Side-chain requirements of a nanobody directed at a cyanobacterial nucleotidyl transferase domain protein

The target was a polymerase nucleotidyl transferase domain-containing protein from Cyanobacteriota, modelled with the sequence: MNYLGSSTLTAQIPIAHGLMISGESLKKICQHWQIVELSLFGSILREDFNVDSDIDVLVEFAAAARITFFDLDVIEQQLSQLFNRPVDVVTKPAIQQSHNPIRRQNILANSKVIYEQR

The starting nanobody had the sequence: EVQLVESGGGLVQPGGSLRLSCAASGFLSSSFDFIGWVRRAPGKGEELVAYYVLNLRFTDYADSVKGRFTISADISKNTAYLQMNSLRVEDTAVYYCAKIENIGFEFEVHWGQGTLVTVSS

Predicted complex (target, then binder):
Amino acid sequence: MNYLGSSTLTAQIPIAHGLMISGESLKKICQHWQIVELSLFGSILREDFNVDSDIDVLVEFAAAARITFFDLDVIEQQLSQLFNRPVDVVTKPAIQQSHNPIRRQNILANSKVIYEQR
Amino acid sequence: EVQLVESGGGLVQPGGSLRLSCAASGFLSSSFDFIGWVRRAPGKGEELVAYYVLNLRFTDYADSVKGRFTISADISKNTAYLQMNSLRVEDTAVYYCAKIENIGFEFEVHWGQGTLVTVSS
Repeated sequence: MNYLGSSTLTAQIPIAHGLMISGESLKKICQHWQIVELSLFGSILREDFNVDSDIDVLVEFAAAARITFFDLDVIEQQLSQLFNRPVDVVTKPAIQQSHNPIRRQNILANSKVIYEQR
Repeated sequence: EVQLVESGGGLVQPGGSLRLSCAASGFLSSSFDFIGWVRRAPGKGEELVAYYVLNLRFTDYADSVKGRFTISADISKNTAYLQMNSLRVEDTAVYYCAKIENIGFEFEVHWGQGTLVTVSS
């Protein structure tokens, strides 16, 4: 037999900076909370990301989803376990309604989608 | 149908160079687009030696190859490359190309058939 499948990539998806996450766990989190798009922004997209850096995540929920502040805390905890690092969750509506136009433009223009419903 | 076709393997002396190619076909655009190289040597486990996540524009390498190997891509040809310089006997392995895409709520992993690299004097 000339080929054997790699179990490394079937269990974990490489992201950036040596971080790997369970694709199956990410799917379960997003389906449960009706997250239709999940993006990275902030230092994880830059070279100055280090062991002390938090992971900044931008999420968009389905229009029918009813997400409370308590739910966001739970989502943050679940994503922190997934990334094995502190995760800060920002919602897309919150950024779009932000009074700080520089922050709004910077996040929306520079975020990179890693998971979406297509 | 999704296909990955590796090429460029062969026999080379220590210190030599090879360039591996991985031509992809049948793939659609995706928000997550990983391409990478995994090698398997006799008596050793699998090693992810190099990868690139296109939409994040990040590359990384195993410590064992850092500074010697370079991954690149030609988007117009749907082809990824692994430039292997300063080859060592311990680089001898079958090299597999792998591509991961997020389609719907699924991460799909696709593998090539492998190309043999032998480094020997």

All structures and binding outcomes described here were computed predictions, and none was measured experimentally.

In the first trial, mutating phenylalanine 34 to leucine in the binder's CDR1 greatly decreased the predicted affinity. Phe34 had rested against target Leu9 and Pro14, and the variant could not be placed reliably. The smaller side chain probably failed to span this nonpolar patch. The starting nanobody remained the working design.

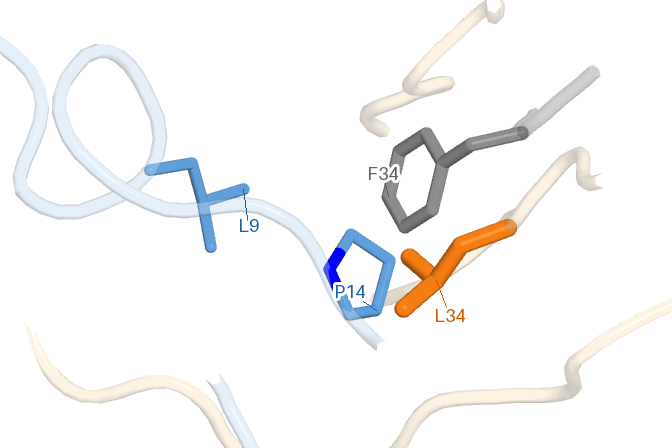
Phenylalanine 34 (gray) to leucine (orange), with target Leu9 and Pro14 in blue. In every panel, a dashed line is a polar contact in that particular model; a bond that most other predictions lack is treated as absent in the text.

The second trial, phenylalanine 107 to leucine in CDR3, gave a severely impaired binder in the prediction. Phe107 had contacted target Ile13, Gly23, Leu26 and Tyr115, bridging strand and helix residues. No dependable complex formed with leucine, suggesting that hydrophobicity without the ring's breadth was insufficient.

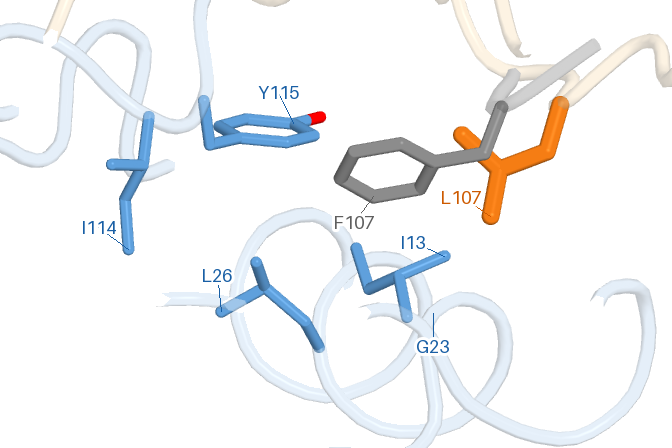
Phenylalanine 107 to leucine, with target Ile13, Gly23, Leu26 and Tyr115.

A variant carrying isoleucine 100 to leucine, also in CDR3, was predicted to bind far less strongly than the working design. Ile100 had packed against target Leu9 and Ile13, whereas the variant's position was uncertain. Since the side chains are isomers, the fit presumably depended on where they branch.

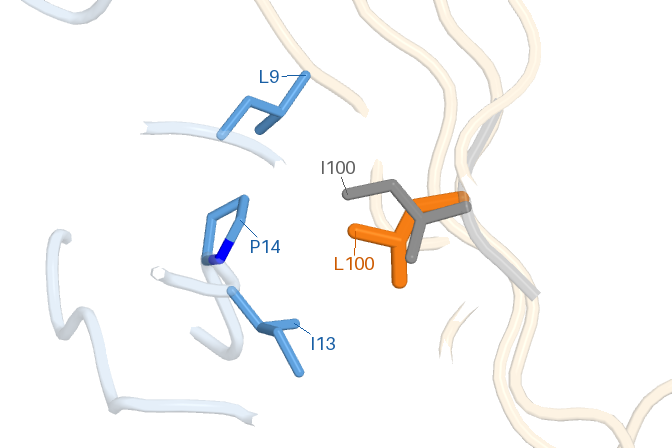
Isoleucine 100 to leucine, with target Leu9, Ile13 and Pro14.

Glutamate 106 to glutamine in CDR3 was modelled next and appeared to impair binding. Glu106 had formed a salt bridge with Lys27 on a target helix. Glutamine, similar in size but neutral, yielded no trustworthy arrangement, which pointed to a role for the charge.

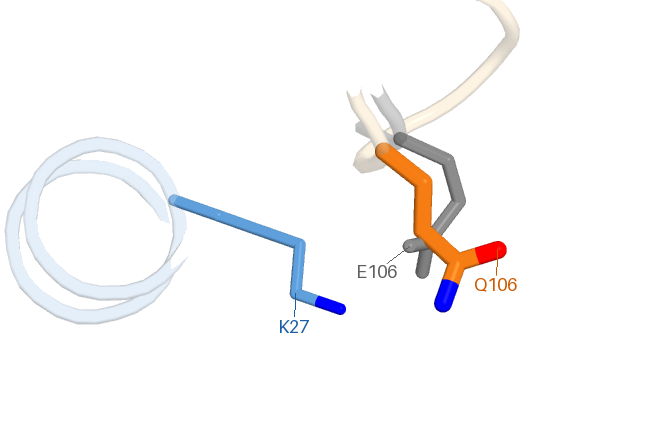
Glutamate 106 to glutamine, with target Lys27.

With phenylalanine 32 to leucine in CDR1, the binder was expected to grip the target much less well. Phe32 had covered the target strand residues Ile13, Ile15 and Ile114. The variant's contacts could not be established, but leucine may have been too small to cover this surface.

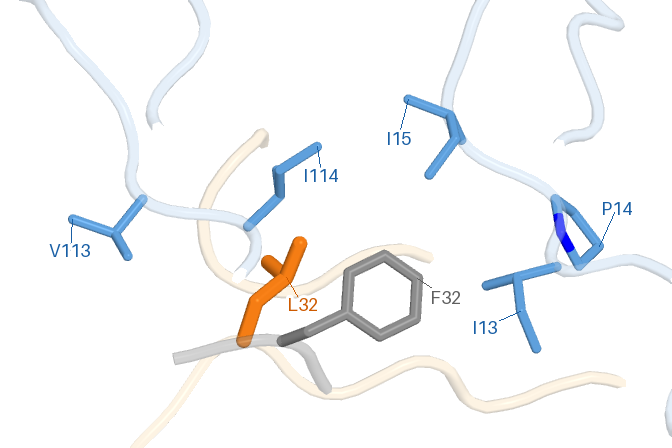
Phenylalanine 32 to leucine, overlaid on the earlier design's pose, with target Ile13, Ile15 and Ile114.

On mutation of tyrosine 51 to phenylalanine in CDR2, the computed affinity fell steeply. Tyr51 had lain against target Pro14, and removing its hydroxyl left no well-defined binding mode. That contact did not explain the loss, because the ring was retained and no hydrogen bond to the target had been seen.

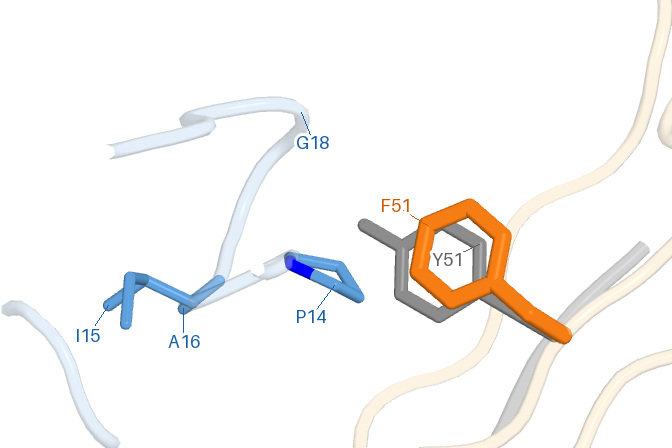
Tyrosine 51 to phenylalanine, with target Pro14, Ile15, Ala16 and Gly18.

Within CDR3, changing phenylalanine 105 to glutamine decreased the predicted affinity. Phe105 had touched target Lys27, Tyr115 and Gln117, while its backbone hydrogen-bonded to Tyr115. Without a reliable structure for the variant, lost packing could not be distinguished from an altered loop shape.

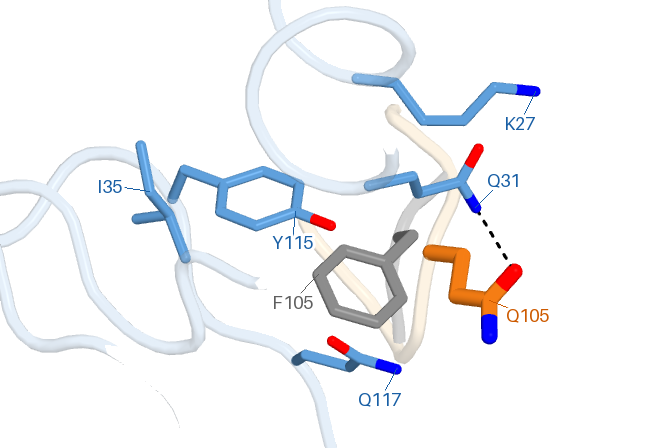
Phenylalanine 105 to glutamine, with target Lys27, Tyr115 and Gln117.

For glutamate 106 to tryptophan in CDR3, the computed verdict was a much poorer binder. The salt bridge to target Lys27 was no longer possible, and the complex was ill defined. The penalty exceeded that of glutamine, perhaps because bulk compounded the loss of charge.

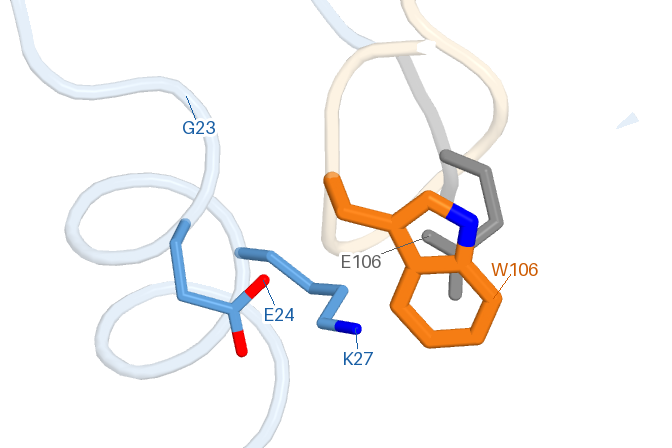
Glutamate 106 to tryptophan, overlaid on the earlier design's pose, with target Gly23, Glu24 and Lys27.

The CDR2 variant leucine 56 to isoleucine was predicted to bind much more weakly than the working design, which was still the starting nanobody. Leu56 had nestled against target Ile15, Lys112 and Ile114, but the variant found no convincing placement. Branching closer to the backbone may have spoiled the fit.

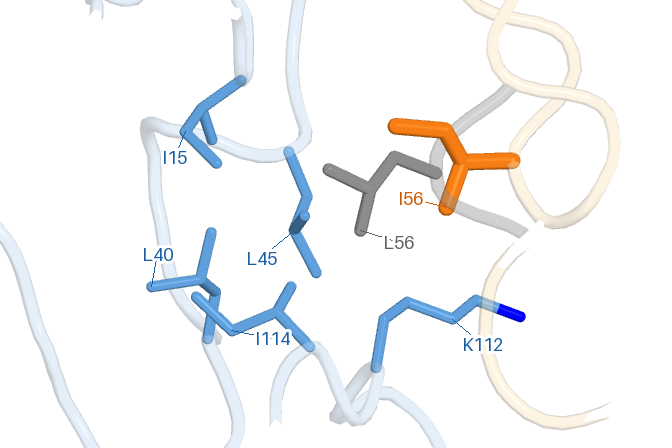
Leucine 56 to isoleucine, overlaid on the earlier design's pose, with target Ile15, Lys112 and Ile114.

When phenylalanine 32 to tyrosine was modelled in CDR1, it appeared to enhance binding. The ring stayed on target Ile13 and Ile114 and exchanged Ile15 for Pro14, gaining a hydrogen bond to the Pro14 backbone. Binder Val53 also reached target Pro14, and binder Trp111 reached target Leu4. Tyrosine probably suited this strand by combining nonpolar packing with a partner for the exposed backbone. This variant became the working design.

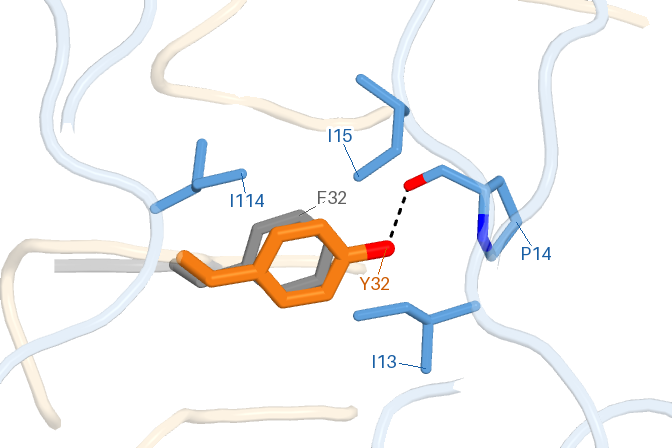
Phenylalanine 32 to tyrosine, with target Ile13, Pro14, Ile15 and Ile114.

With phenylalanine 105 to glycine in CDR3, the binder gripped the target better in the prediction. In the working design, the ring had leaned on target Tyr115 and Gln117. Glycine gave up that packing and formed a backbone-to-backbone hydrogen bond with target Glu116. Its conformational freedom, which glutamine lacks, may have let the loop settle against the strand. The mutation was carried forward alongside Tyr32.

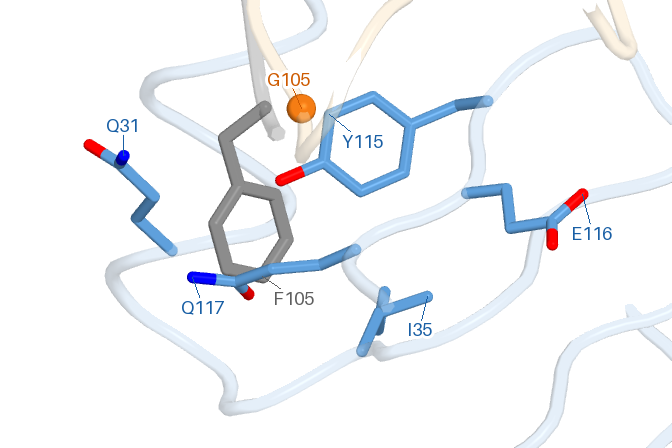
Phenylalanine 105 to glycine, with target Tyr115, Glu116 and Gln117.

After mutation of asparagine 55 to tyrosine in CDR2, the modelled affinity dropped sharply. Asn55 had hydrogen-bonded to the backbone of target Val113, whereas tyrosine only grazed target Lys112. The long aromatic side chain apparently could not reproduce the reach of the short amide, and the mutation was discarded.

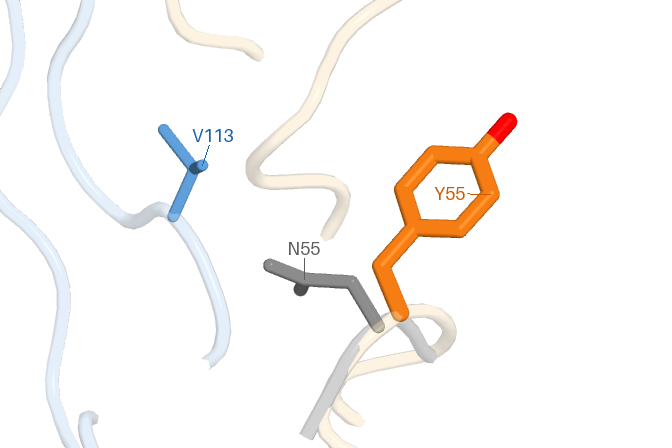
Asparagine 55 to tyrosine, with target Val113.

Changing phenylalanine 58 to tyrosine in CDR2 increased the predicted affinity. The ring kept its contacts with target Ala16 and His17 and added hydrogen bonds to the backbone of target His17 and Gly18, although binder Ser31 lost contact with target Val113. The hydroxyl likely satisfied polar groups in this target loop while preserving the ring's packing. Tyr58 joined Tyr32 and Gly105 in the working design.

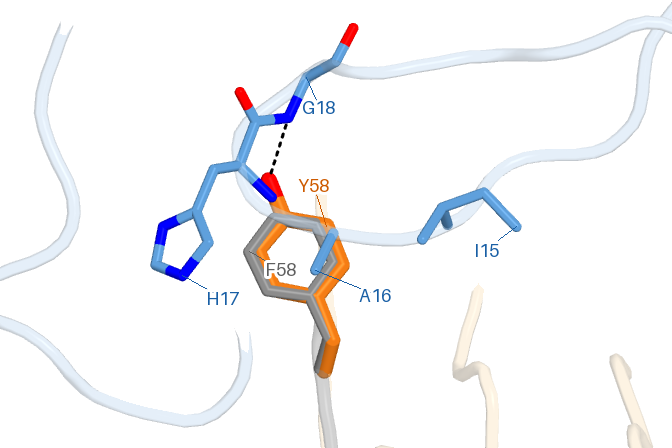
Phenylalanine 58 to tyrosine, with target Ala16, His17 and Gly18.

The trial of tyrosine 32 to leucine in CDR1 returned a prediction of greatly impaired binding. Tyr32 had packed against target Ile13, Pro14 and Ile114, bonded to the Pro14 backbone, and paired its own backbone with that of target Val113. Leucine retained only Ile13, and renewed contact between binder Ser31 and target Val113 did not compensate. The site again seemed to need a ring, and Tyr32 was kept.

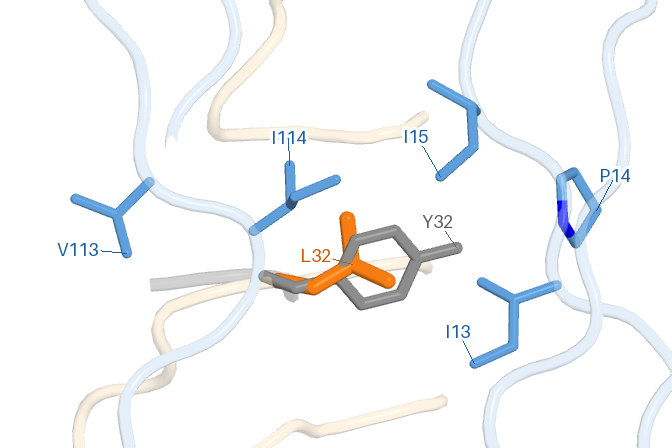
Tyrosine 32 to leucine, with target Ile13, Pro14, Val113 and Ile114.

The binder in which tyrosine 32 reverted to phenylalanine was expected to bind far less strongly than the working design. Phenylalanine covered target Ile13, Ile15 and Ile114 but lacked the hydrogen bonds to Pro14 and Val113. Binder Ser31 regained target Val113, yet binder Leu56 parted from target Ile114 and binder Tyr58 lost its bond to target Gly18. The hydroxyl at position 32 therefore seemed to help seat CDR2 as well, and the reversion was rejected.

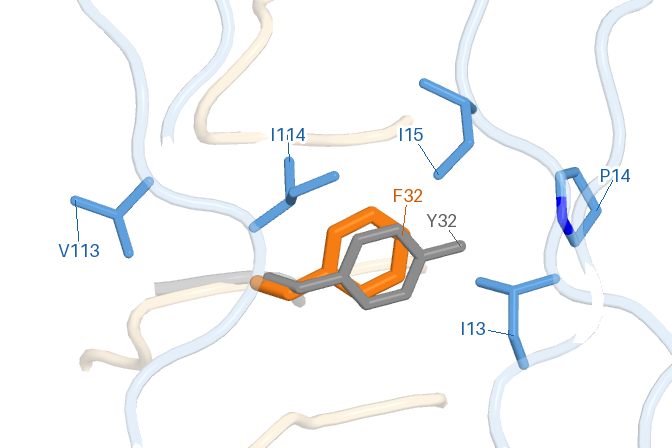
Tyrosine 32 to phenylalanine, with target Ile13, Pro14, Ile15, Val113 and Ile114.

With glycine 105 to aspartate in CDR3, the computed affinity moved downward. Aspartate hydrogen-bonded to target Gln31 and touched target Tyr115, but the backbone bond to target Glu116 disappeared. Although binder Ser31 again met target Val113, binder Asn102 lost its packing against target Tyr115, and binder Glu106 approached the like-charged target Glu24. A side chain here probably shifted the loop at a cost greater than its new contacts repaid, and Gly105 was retained.

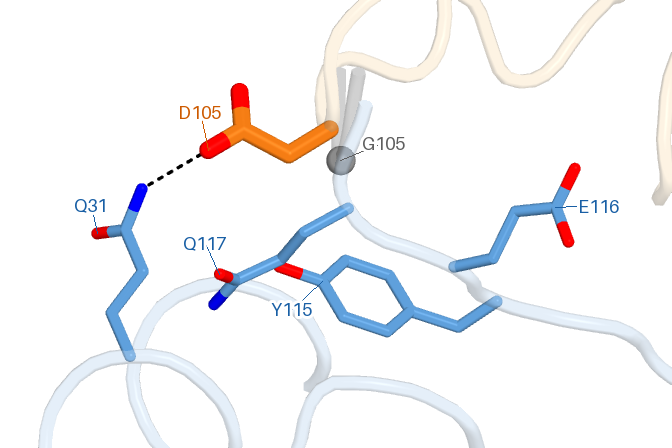
Glycine 105 to aspartate, with target Gln31, Tyr115, Glu116 and Gln117.

The best design overall combined phenylalanine 32 to tyrosine, phenylalanine 58 to tyrosine and phenylalanine 105 to glycine, and was predicted to bind far better than the starting nanobody. Its sequence was: EVQLVESGGGLVQPGGSLRLSCAASGFLSSSYDFIGWVRRAPGKGEELVAYYVLNLRYTDYADSVKGRFTISADISKNTAYLQMNSLRVEDTAVYYCAKIENIGGEFEVHWGQGTLVTVSS

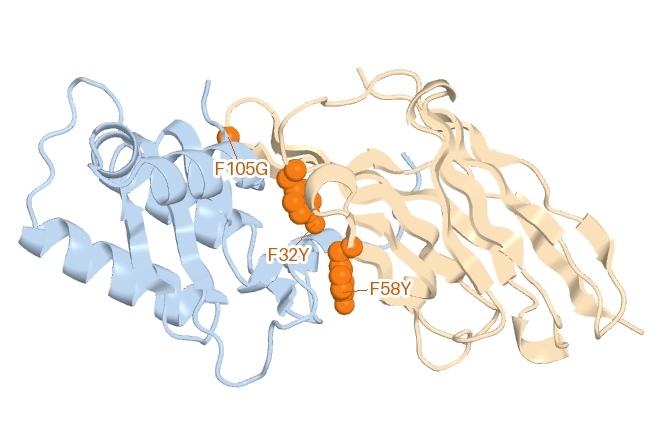
The final complex, with the target in pale blue, the binder in pale orange and the side chains that differ from the start as orange spheres.

Taken together, the predictions favored close nonpolar packing around target Leu9, Ile13, Pro14, Ile114 and Tyr115, reinforced by hydrogen bonds to the target backbone. On the binder, Phe34, Tyr51 and Phe107 supplied aromatic surface, while Leu56 and Ile100 were each preferred to their isomer. Tyrosine at positions 32 and 58, the short amide of Asn55 and a flexible Gly105 engaged the target backbone, and an acidic Glu106 complemented target Lys27.

The predictions disfavored shrinking the binder's rings at 32, 34 or 107 to leucine, omitting the hydroxyl at 32, 51 or 58, placing a bulky ring at 55 and removing the charge at 106. At binder position 105, they favored avoiding a side chain altogether, even one that made contacts of its own.